Student: How can a small helical protein hold a surface that sets greasy residues beside charged ones? The target here is 6-carboxy-5,6,7,8-tetrahydropterin synthase. At the chosen site L26, P83, V84, F87 and L91 offer nonpolar surface, while E9, D11 and R30 carry charge.
Target sequence: MLTITRKLEFDAGHRIPDHHSQCRNLHGHRYVLHITLEGDPHKKDGDSSNGMILDFSEVKRLAETHLVSHWDHAFLVYENDMPVRQFLDSLPNHKTVVLDRVPTAENLAQIAFDTLKDVYEGFYGNKLVLKSIRIYETPNCWAEVTADSVDVR
Starting binder, 71 residues: NPDGQRLERRLKELEKFSPDPKVSEVAEEFRRSGLLAIYDPGNPDIVYEVFMYFMRALQIAFEDFVRKNLQ

Folding the sequences together gives this model.
């Protein structure tokens, strides 16, 4: 199985509501996103993608357009975290992304996987498989979603 | 530096919204850092440091908002 991985970064704020630690405070991370795709390299002389599963710049472009640009420089807030939503709504000139679940690394990784699976497989069909998404909150802490850990449909 | 000037305006708006001295303290530390003068949205290290200053100020403003509005 041949795979490629592209790394992207984004900065986002969040908090974990009802947590009994500093995680309940508003804080930010440099998130690192790893996108792992499986496929066969192109075999077409003269094509700019010859020898590639997908051009790394195209991997990046699709991920930025459909996910990363929306989360970068944003505060990621759970829809039921009303104190934070009320606060952010009262501020001018802020970027807020409202999520249907608590913005833990696990949930962000699942949202990223579901979103990017539809994007990559929608454009390239069964020739390209999203194998995994990994999201790091810090260099030592990450959550990962793999195609093997979810029902293949 | 128009991007740095835009960020300075955002910082002043936050200080006006939350006049807590601790917000002003973080804001002045941010101003003294020189980051606004050299801000470049293409430099991820500068972008990150600026973002972190805003997060520190936002947390203090949020705490004040909660005390005044949500008890």
């Amino acid at each position: 199985m041949l795979t490629i991985t592209r790394k992207l970064e984004f900065d986002a704020g969040h908090r974990i509501p009802d947590h009994h630690s500093q995680c309940r405070n508003l804080h930010g991370h440099r998130y690192v996103l790893h996108i792992t795709l499986e496929g066969d390299p192109h075999k077409k002389d003269g094509d700019s993608s010859n020898g590639m599963i997908l051009d790394f710049s195209e991997v990046k472009r699709l991920a930025e357009t459909h996910l990363v640009s929306h989360w970068d420089h944003a505060f990621l807030v759970y829809e039921n975290d009303m104190p934070v939503r009320q606060f952010l709504d009262s501020l001018p000139n802020h970027k807020t992304v409202v999520l249907d679940r608590v913005p833990t690394a696990e949930n962000l990784a699942q949202i990223a996987f579901d979103t990017l699976k539809d994007v990559y497989e929608g454009f390239y069909g069964n020739k390209l498989v999203l194998k995994s998404i990994r999201i790091y909150e810090t260099p030592n802490c990450w959550a990962e979603v793999t195609a093997d850990s979810v029902d293949v449909r | 530096n128009p991007d740095g000037q835009r960020l300075e305006r955002r910082l002043k708006e936050l200080e006006k919204f939350s006049p807590d001295p601790k917000v002003s303290e973080v804001a002045e530390e941010f101003r003294r850092s020189g980051l606004l003068a050299i801000y470049d949205p293409g430099n991820p290290d500068i972008v990150y440091e600026v973002f972190m200053y805003f997060m520190r100020a936002l947390q203090i403003a949020f705490e004040d908002f909660v005390r005044k509005n949500l008890q």

Tutor: A binder has to cover the greasy part with nonpolar side chains and still give the charged part suitable company. In the starting model, binder helix 3 does most of this work and helix 1 adds a smaller share. Keep one caution in mind: the structures and the binding effects are all computed, so however plausible they look, nothing here has been measured.

Student: Start with helix 1, where the binder's E13 hydrogen-bonds to the target's N93. Does predicted binding rise after E13Q?

Tutor: No, it stays roughly flat in the predictions, so the baseline remains the starting design. Q13 keeps the hydrogen bond to N93 and also rests against P92. Glutamine is close to glutamate in size and still polar, which probably explains why losing the charge matters little.

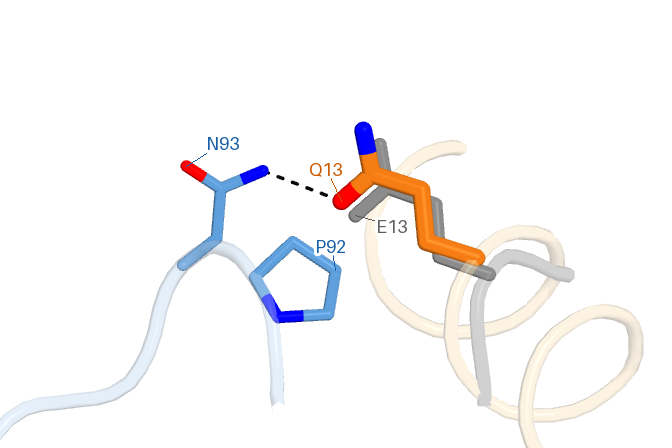
Close-up of E13Q, with the old side chain gray, the new one orange, and target residues P92 and N93 blue. Dashes in these pictures mark polar contacts in a single prediction; the text goes by what most predictions agree on, which may be fewer bonds.

Student: Near the end of helix 3, the binder's L70 sits against the target's P83. Does L70F render the binder less effective, as modelled?

Tutor: No, it is predicted to be about equally effective, and the baseline is unchanged. F70 touches the same proline. One nonpolar side chain replaces another, so the larger ring seems to add nothing that counts.

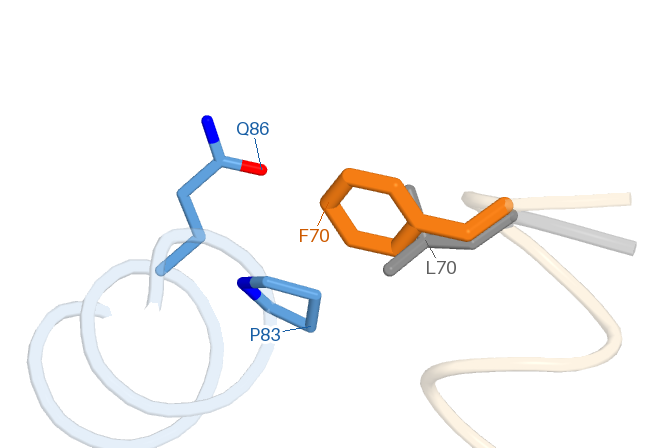
Close-up of L70F with target residues P83 and Q86.

Student: F62, also on helix 3, touches L26, P83, V84 and F87 of the target. Does F62L leave the predicted affinity intact?

Tutor: No, predicted affinity drops, and F62 stays in the baseline. L62 still reaches L26, V84 and F87 but loses P83. Leucine is nonpolar too, so the likely shortfall is the size and flat aromatic face of the phenylalanine.

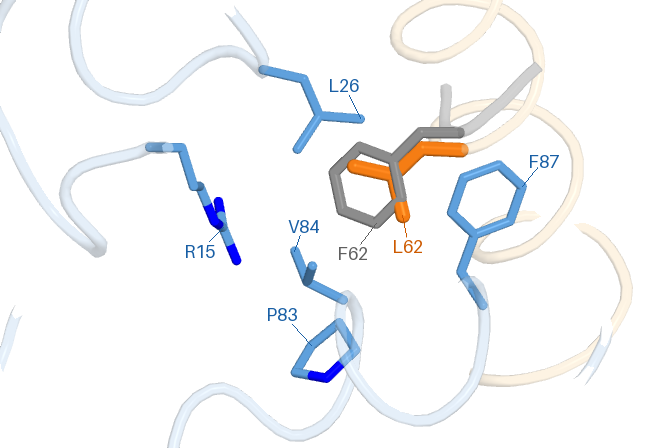
Close-up of F62L with target residues R15, L26, P83, V84 and F87.

Student: One position back is A61, a small residue against the target's F87. Is the A61I variant expected to keep, gain or lose binding?

Tutor: It is likely to lose binding, so the baseline keeps A61. I61 still meets F87, but the binder's F17, on helix 1, no longer does. The bulkier side chain may be taking room that F17 was using.

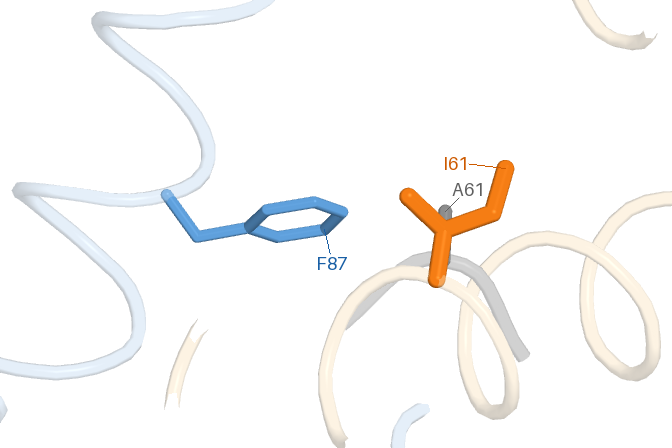
Close-up of A61I with target residue F87.

Student: Now D45, at the start of helix 3, which only grazes the target's R30. Does predicted binding rise after D45N?

Tutor: No, it stays about level, and the baseline stands. N45 has no lasting contact with the target. Since D45 had so little contact to begin with, removing its charge probably gives up very little.

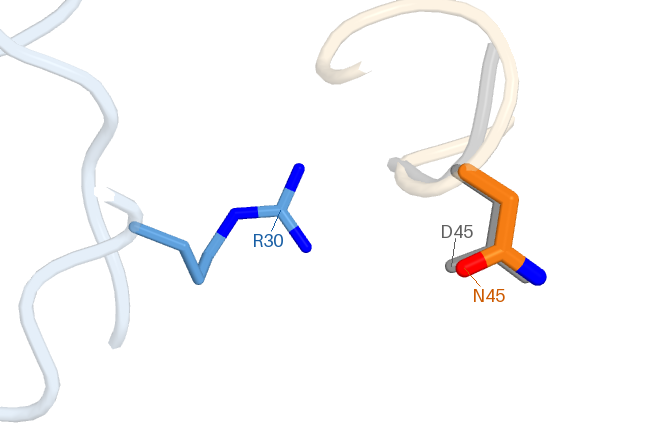
Close-up of D45N with target residue R30.

Student: What if the charge stays and the side chain grows? Is D45E predicted to make the binder less effective?

Tutor: No, it comes out about equally effective, and the baseline keeps D45. E45 also does no more than brush R30. Opposite charges attract, but the longer acid apparently doesn't turn that into a firm contact.

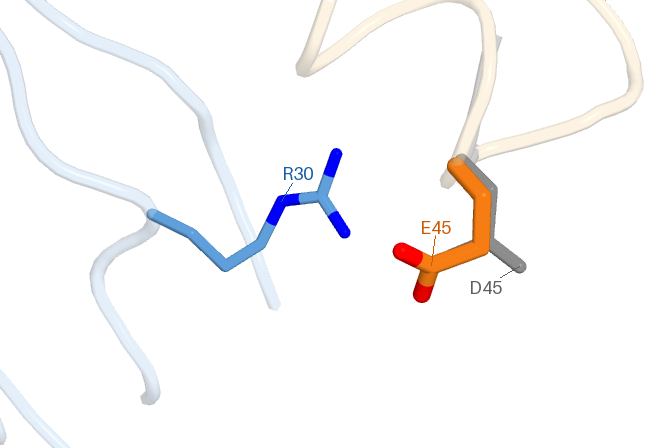
Close-up of D45E with target residue R30.

Student: Back to L70 and its contact with P83. Does a polar replacement, L70H, leave the computed affinity intact?

Tutor: Yes, it is essentially intact, with no change to the baseline. H70 makes no steady contact with the target, so the touch on P83 is gone. That contact seems to carry little weight in the prediction.

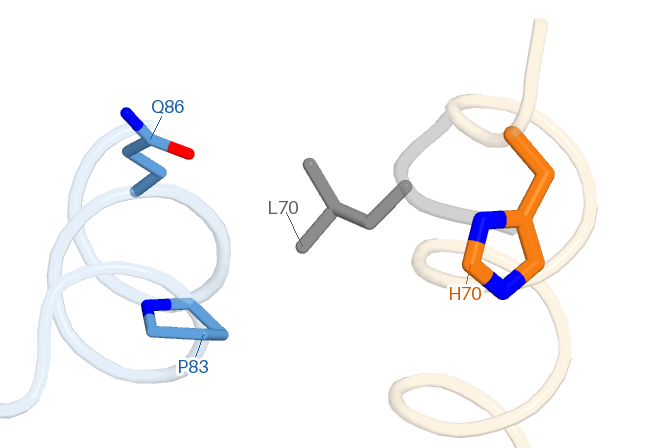
Close-up of L70H with target residues P83 and Q86.

Student: F65 lies on the same helix, against Q86 and F87 of the target. Is F65R likely to gain, keep or lose binding?

Tutor: It is likely to keep it, at about the baseline's level, so F65 stays. R65 holds on to F87 but lets go of Q86, and the binder's L70 loses P83 as well. Arginine's long side chain has a nonpolar stretch, which may be enough against F87.

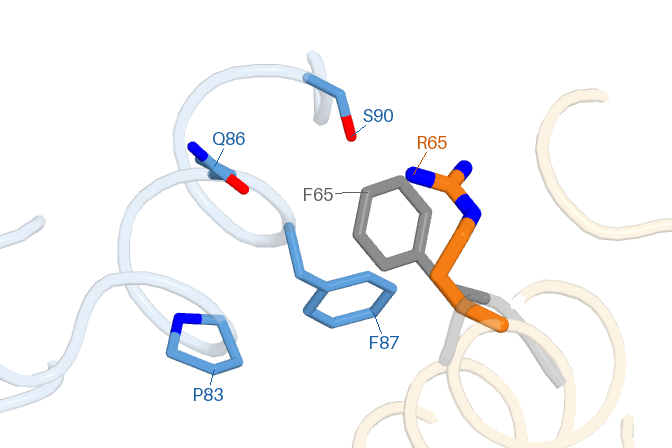
Close-up of F65R with target residues P83, Q86, F87 and S90.

Student: E63 is on helix 3 too, but has no steady contact with the target. Does E63D raise predicted binding?

Tutor: No, it remains about flat, and E63 is kept. D63 has no steady contact either. The charge is the same and the side chain merely shorter, so a neutral result fits.

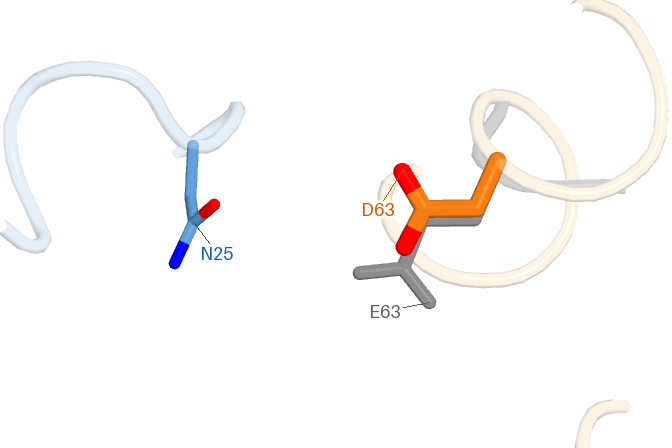
Close-up of E63D with target residue N25.

Student: At the start of helix 3, P44's backbone hydrogen-bonds to the target's R30. Does P44H make the binder less effective, according to the predictions?

Tutor: No, about equally effective, so P44 remains in the baseline. The backbone bond survives, and H44 adds a hydrogen bond to the target's E9 and a contact with R30. Meanwhile the binder's M52 loses its contact with G28. The gains and the loss may offset each other, though the contacts can't prove it.

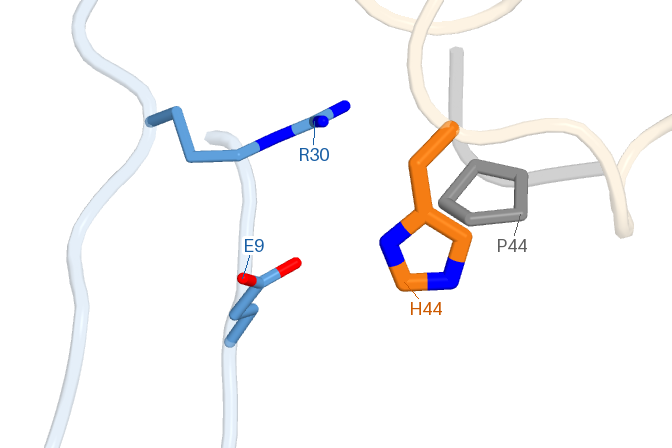
Close-up of P44H with target residues E9 and R30.

Student: M55, midway along helix 3, rests on the target's H27 and F75. Does M55A leave predicted affinity intact?

Tutor: No, affinity is predicted to drop, and M55 stays. A55 makes only faint contact with L26, G28 and F75. Alanine is probably too small to fill the space that methionine occupied.

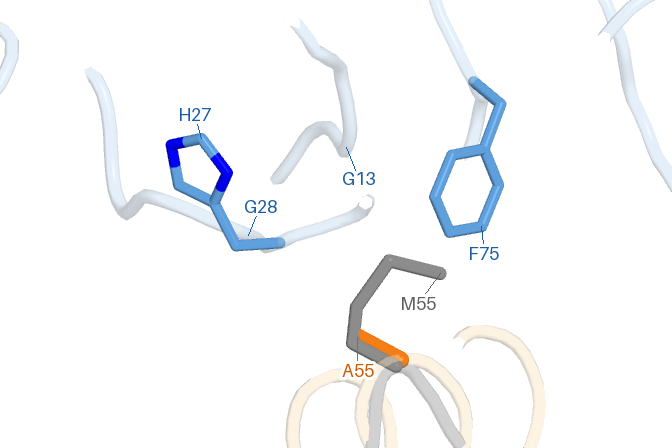
Close-up of M55A with target residues G13, H27, G28 and F75.

Student: Return to F62. Would F62M, with a long and flexible nonpolar side chain, be expected to keep, gain or lose binding?

Tutor: It is likely to lose binding, so the baseline still has F62. M62 reaches L26 and F87 but misses P83 and V84. Elsewhere in the binder, M52 loses G28 and Q59 no longer rests on L26. Flexibility doesn't seem to replace the aromatic ring.

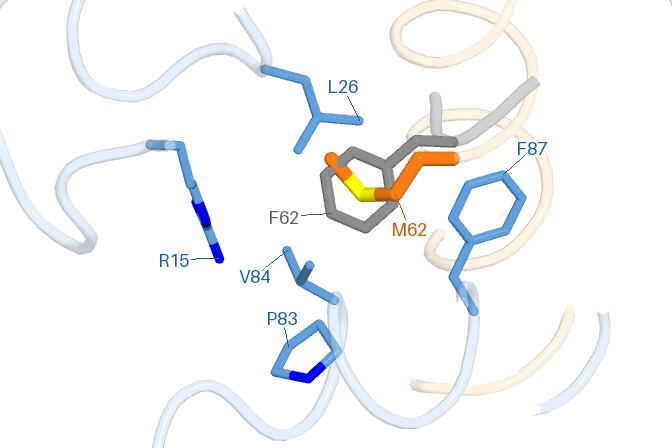
Close-up of F62M with target residues R15, L26, P83, V84 and F87.

Student: And a branched side chain there? Does predicted binding rise after F62I?

Tutor: No, it falls, and F62 is kept again. I62 touches L26, V84 and F87, but not P83. The binder's L14 and L58 pick up L91 and L88, while M55 loses H27 and Q59 loses both N25 and its hydrogen bond to the backbone of L26. As with leucine and methionine, the missing aromatic ring is the likeliest common cause.

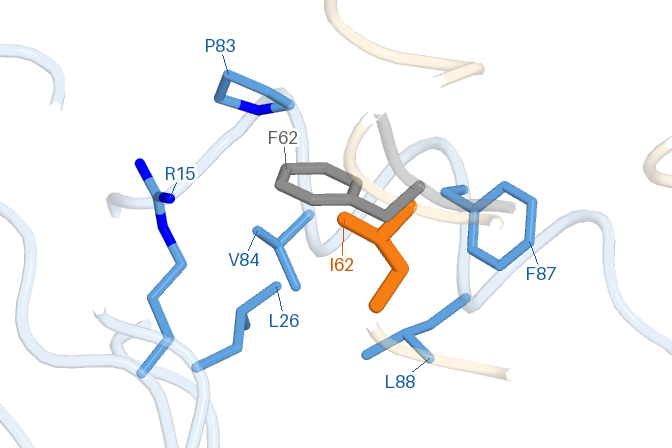
Close-up of F62I with target residues R15, L26, P83, V84, F87 and L88.

Student: Y48 is on helix 3, against the target's R30. Does Y48F render the binder less effective in the model?

Tutor: No, it is predicted to be more effective, so Y48F is carried forward and becomes part of the baseline. F48 still lies against R30 and now also meets D11 and H29. The tyrosine's hydroxyl had no hydrogen bond to the target in the model, so losing that polar group probably costs nothing and may ease close contact.

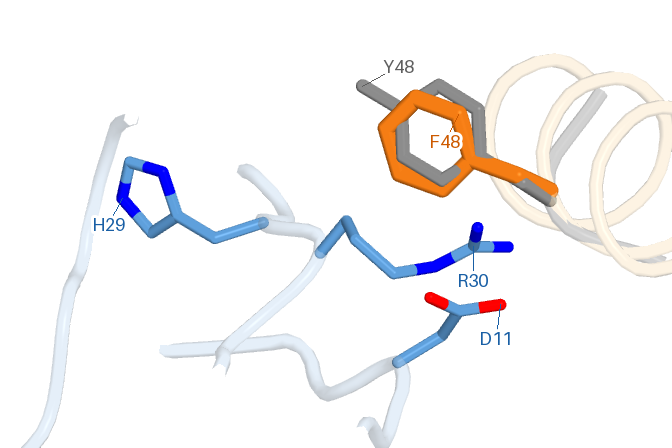
Close-up of Y48F with target residues D11, H29 and R30.

Student: With F48 in place, the answer at L70 could differ. Does L70F leave the new baseline's predicted affinity intact?

Tutor: Yes, it is about intact, and L70 is retained. F70 again touches P83, just as L70 does. Swapping one nonpolar group for another here still appears neutral.

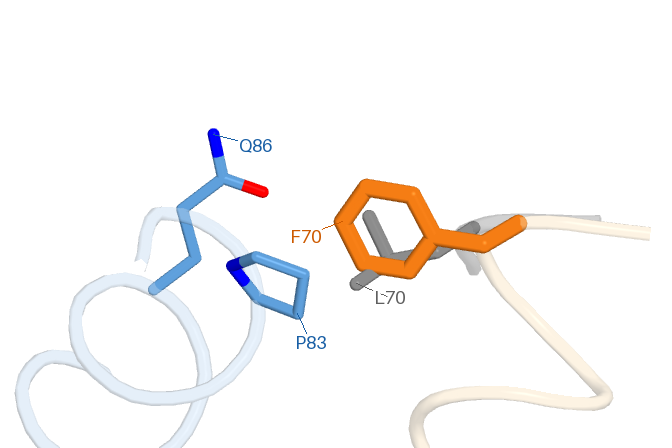
Close-up of L70F, made in the Y48F baseline, with target residues P83 and Q86.

Student: R10 is on helix 1. It hydrogen-bonds to the backbone of N93 in the starting model, but merely skims H94 in the current one. Is R10L expected to gain, keep or lose binding?

Tutor: It is likely to lose binding, so R10 stays. L10 has no steady contact with the target, and the binder's F51 trades H73 for G28. Those shifts are too small to explain the drop with confidence, though leucine does give up arginine's charge and its ability to hydrogen-bond.

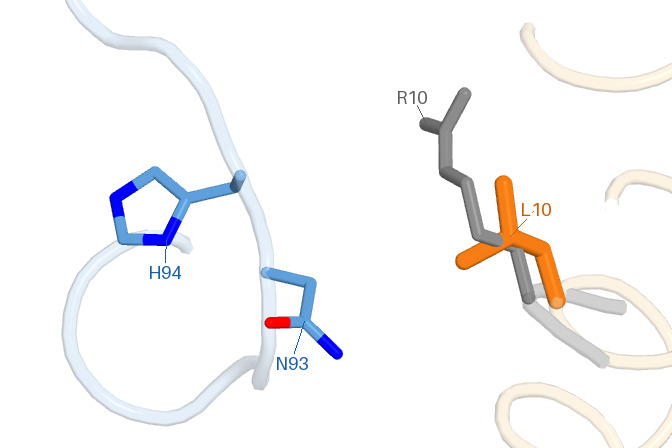
Close-up of R10L with target residues N93 and H94.

Student: In the current baseline, M55 touches G13, L26, H27 and F75. Does M55I raise predicted binding?

Tutor: No, it stays about flat, and the baseline keeps M55. I55 holds only H27 of those four. Isoleucine is nonpolar and much larger than alanine, which may be why it is tolerated where alanine was not.

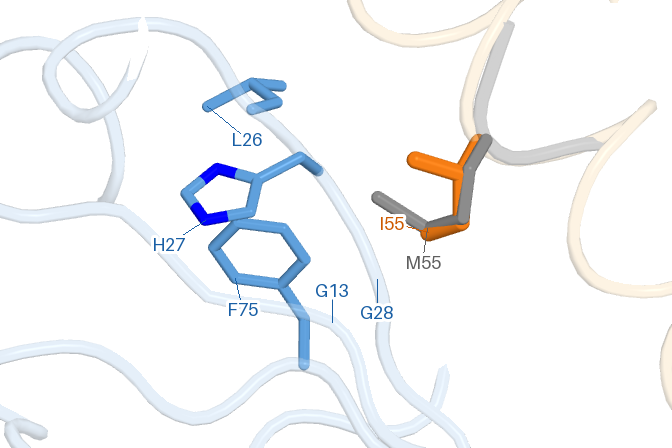
Close-up of M55I with target residues G13, L26, H27, G28 and F75.

Student: P44 is next to R30, with E9 and D11 nearby. Does P44R make the binder less effective, as predicted?

Tutor: No, more effective, so P44R joins Y48F in the baseline. R44 forms salt bridges with the target's E9 and D11, keeps the backbone hydrogen bond to R30 and rests against that residue. There is a price: R44 and R30 are like charges close together, and F48 loses D11. Attraction to two acids probably outweighs both.

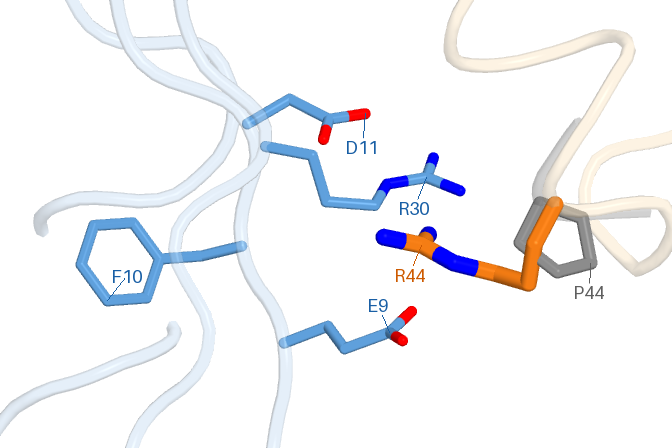
Close-up of P44R with target residues E9, F10, D11 and R30.

Student: M52, on helix 3, sits against the target's G28. Does M52E leave predicted affinity intact?

Tutor: No, it drops sharply, and M52 stays. E52 has no steady contact with the target. The binder's R44 gains E9 and F62 gains R15, but F51 swaps H73 for G28, and L58 loses L26 and H94. Losing G28 alone is a poor explanation, since P44H lost that contact too and stayed level. More likely, an acid fits badly in a largely nonpolar spot.

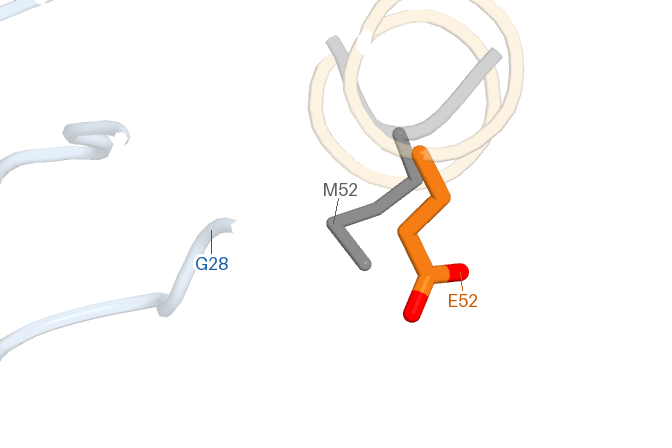
Close-up of M52E with target residue G28.

Student: So which design stands as the overall best?

Tutor: The one carrying Y48F and P44R, which is predicted to bind far better than the start.
Final binder: NPDGQRLERRLKELEKFSPDPKVSEVAEEFRRSGLLAIYDPGNRDIVFEVFMYFMRALQIAFEDFVRKNLQ

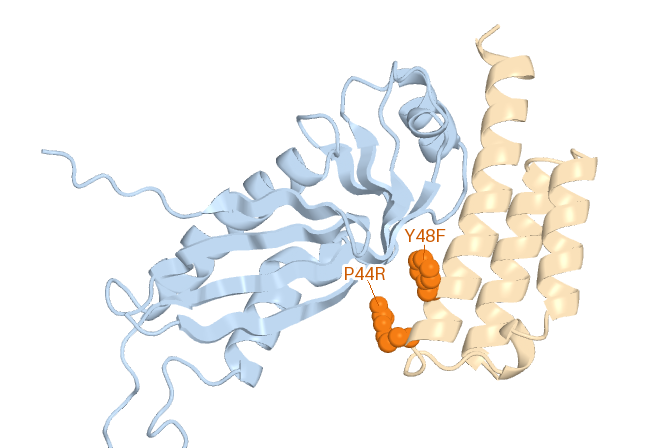
The whole final complex, target pale blue and binder pale orange, with the side chains that differ from the start as orange spheres.

Student: What does this target want from a binder, then?

Tutor: The predictions favor a nonpolar helix 3 with a positive charge near its start. At 44, arginine suits the acids E9 and D11; histidine, which reaches only E9, is merely neutral. At 48, phenylalanine is preferred to tyrosine beside R30. Position 62 wants phenylalanine, since leucine, methionine and isoleucine all fall short. Position 55 needs a sizable nonpolar side chain: methionine or isoleucine, not alanine. Keep 61 small, as isoleucine there does worse, and keep an acid away from 52. On helix 1, R10 is better kept than changed to leucine, for reasons that remain unclear. The replacements tried at 13, 45, 63, 65 and 70 change little, so those positions look forgiving. F17, F51, L58 and Q59 also make contacts in the final model, but none was varied, so their importance is still an open question.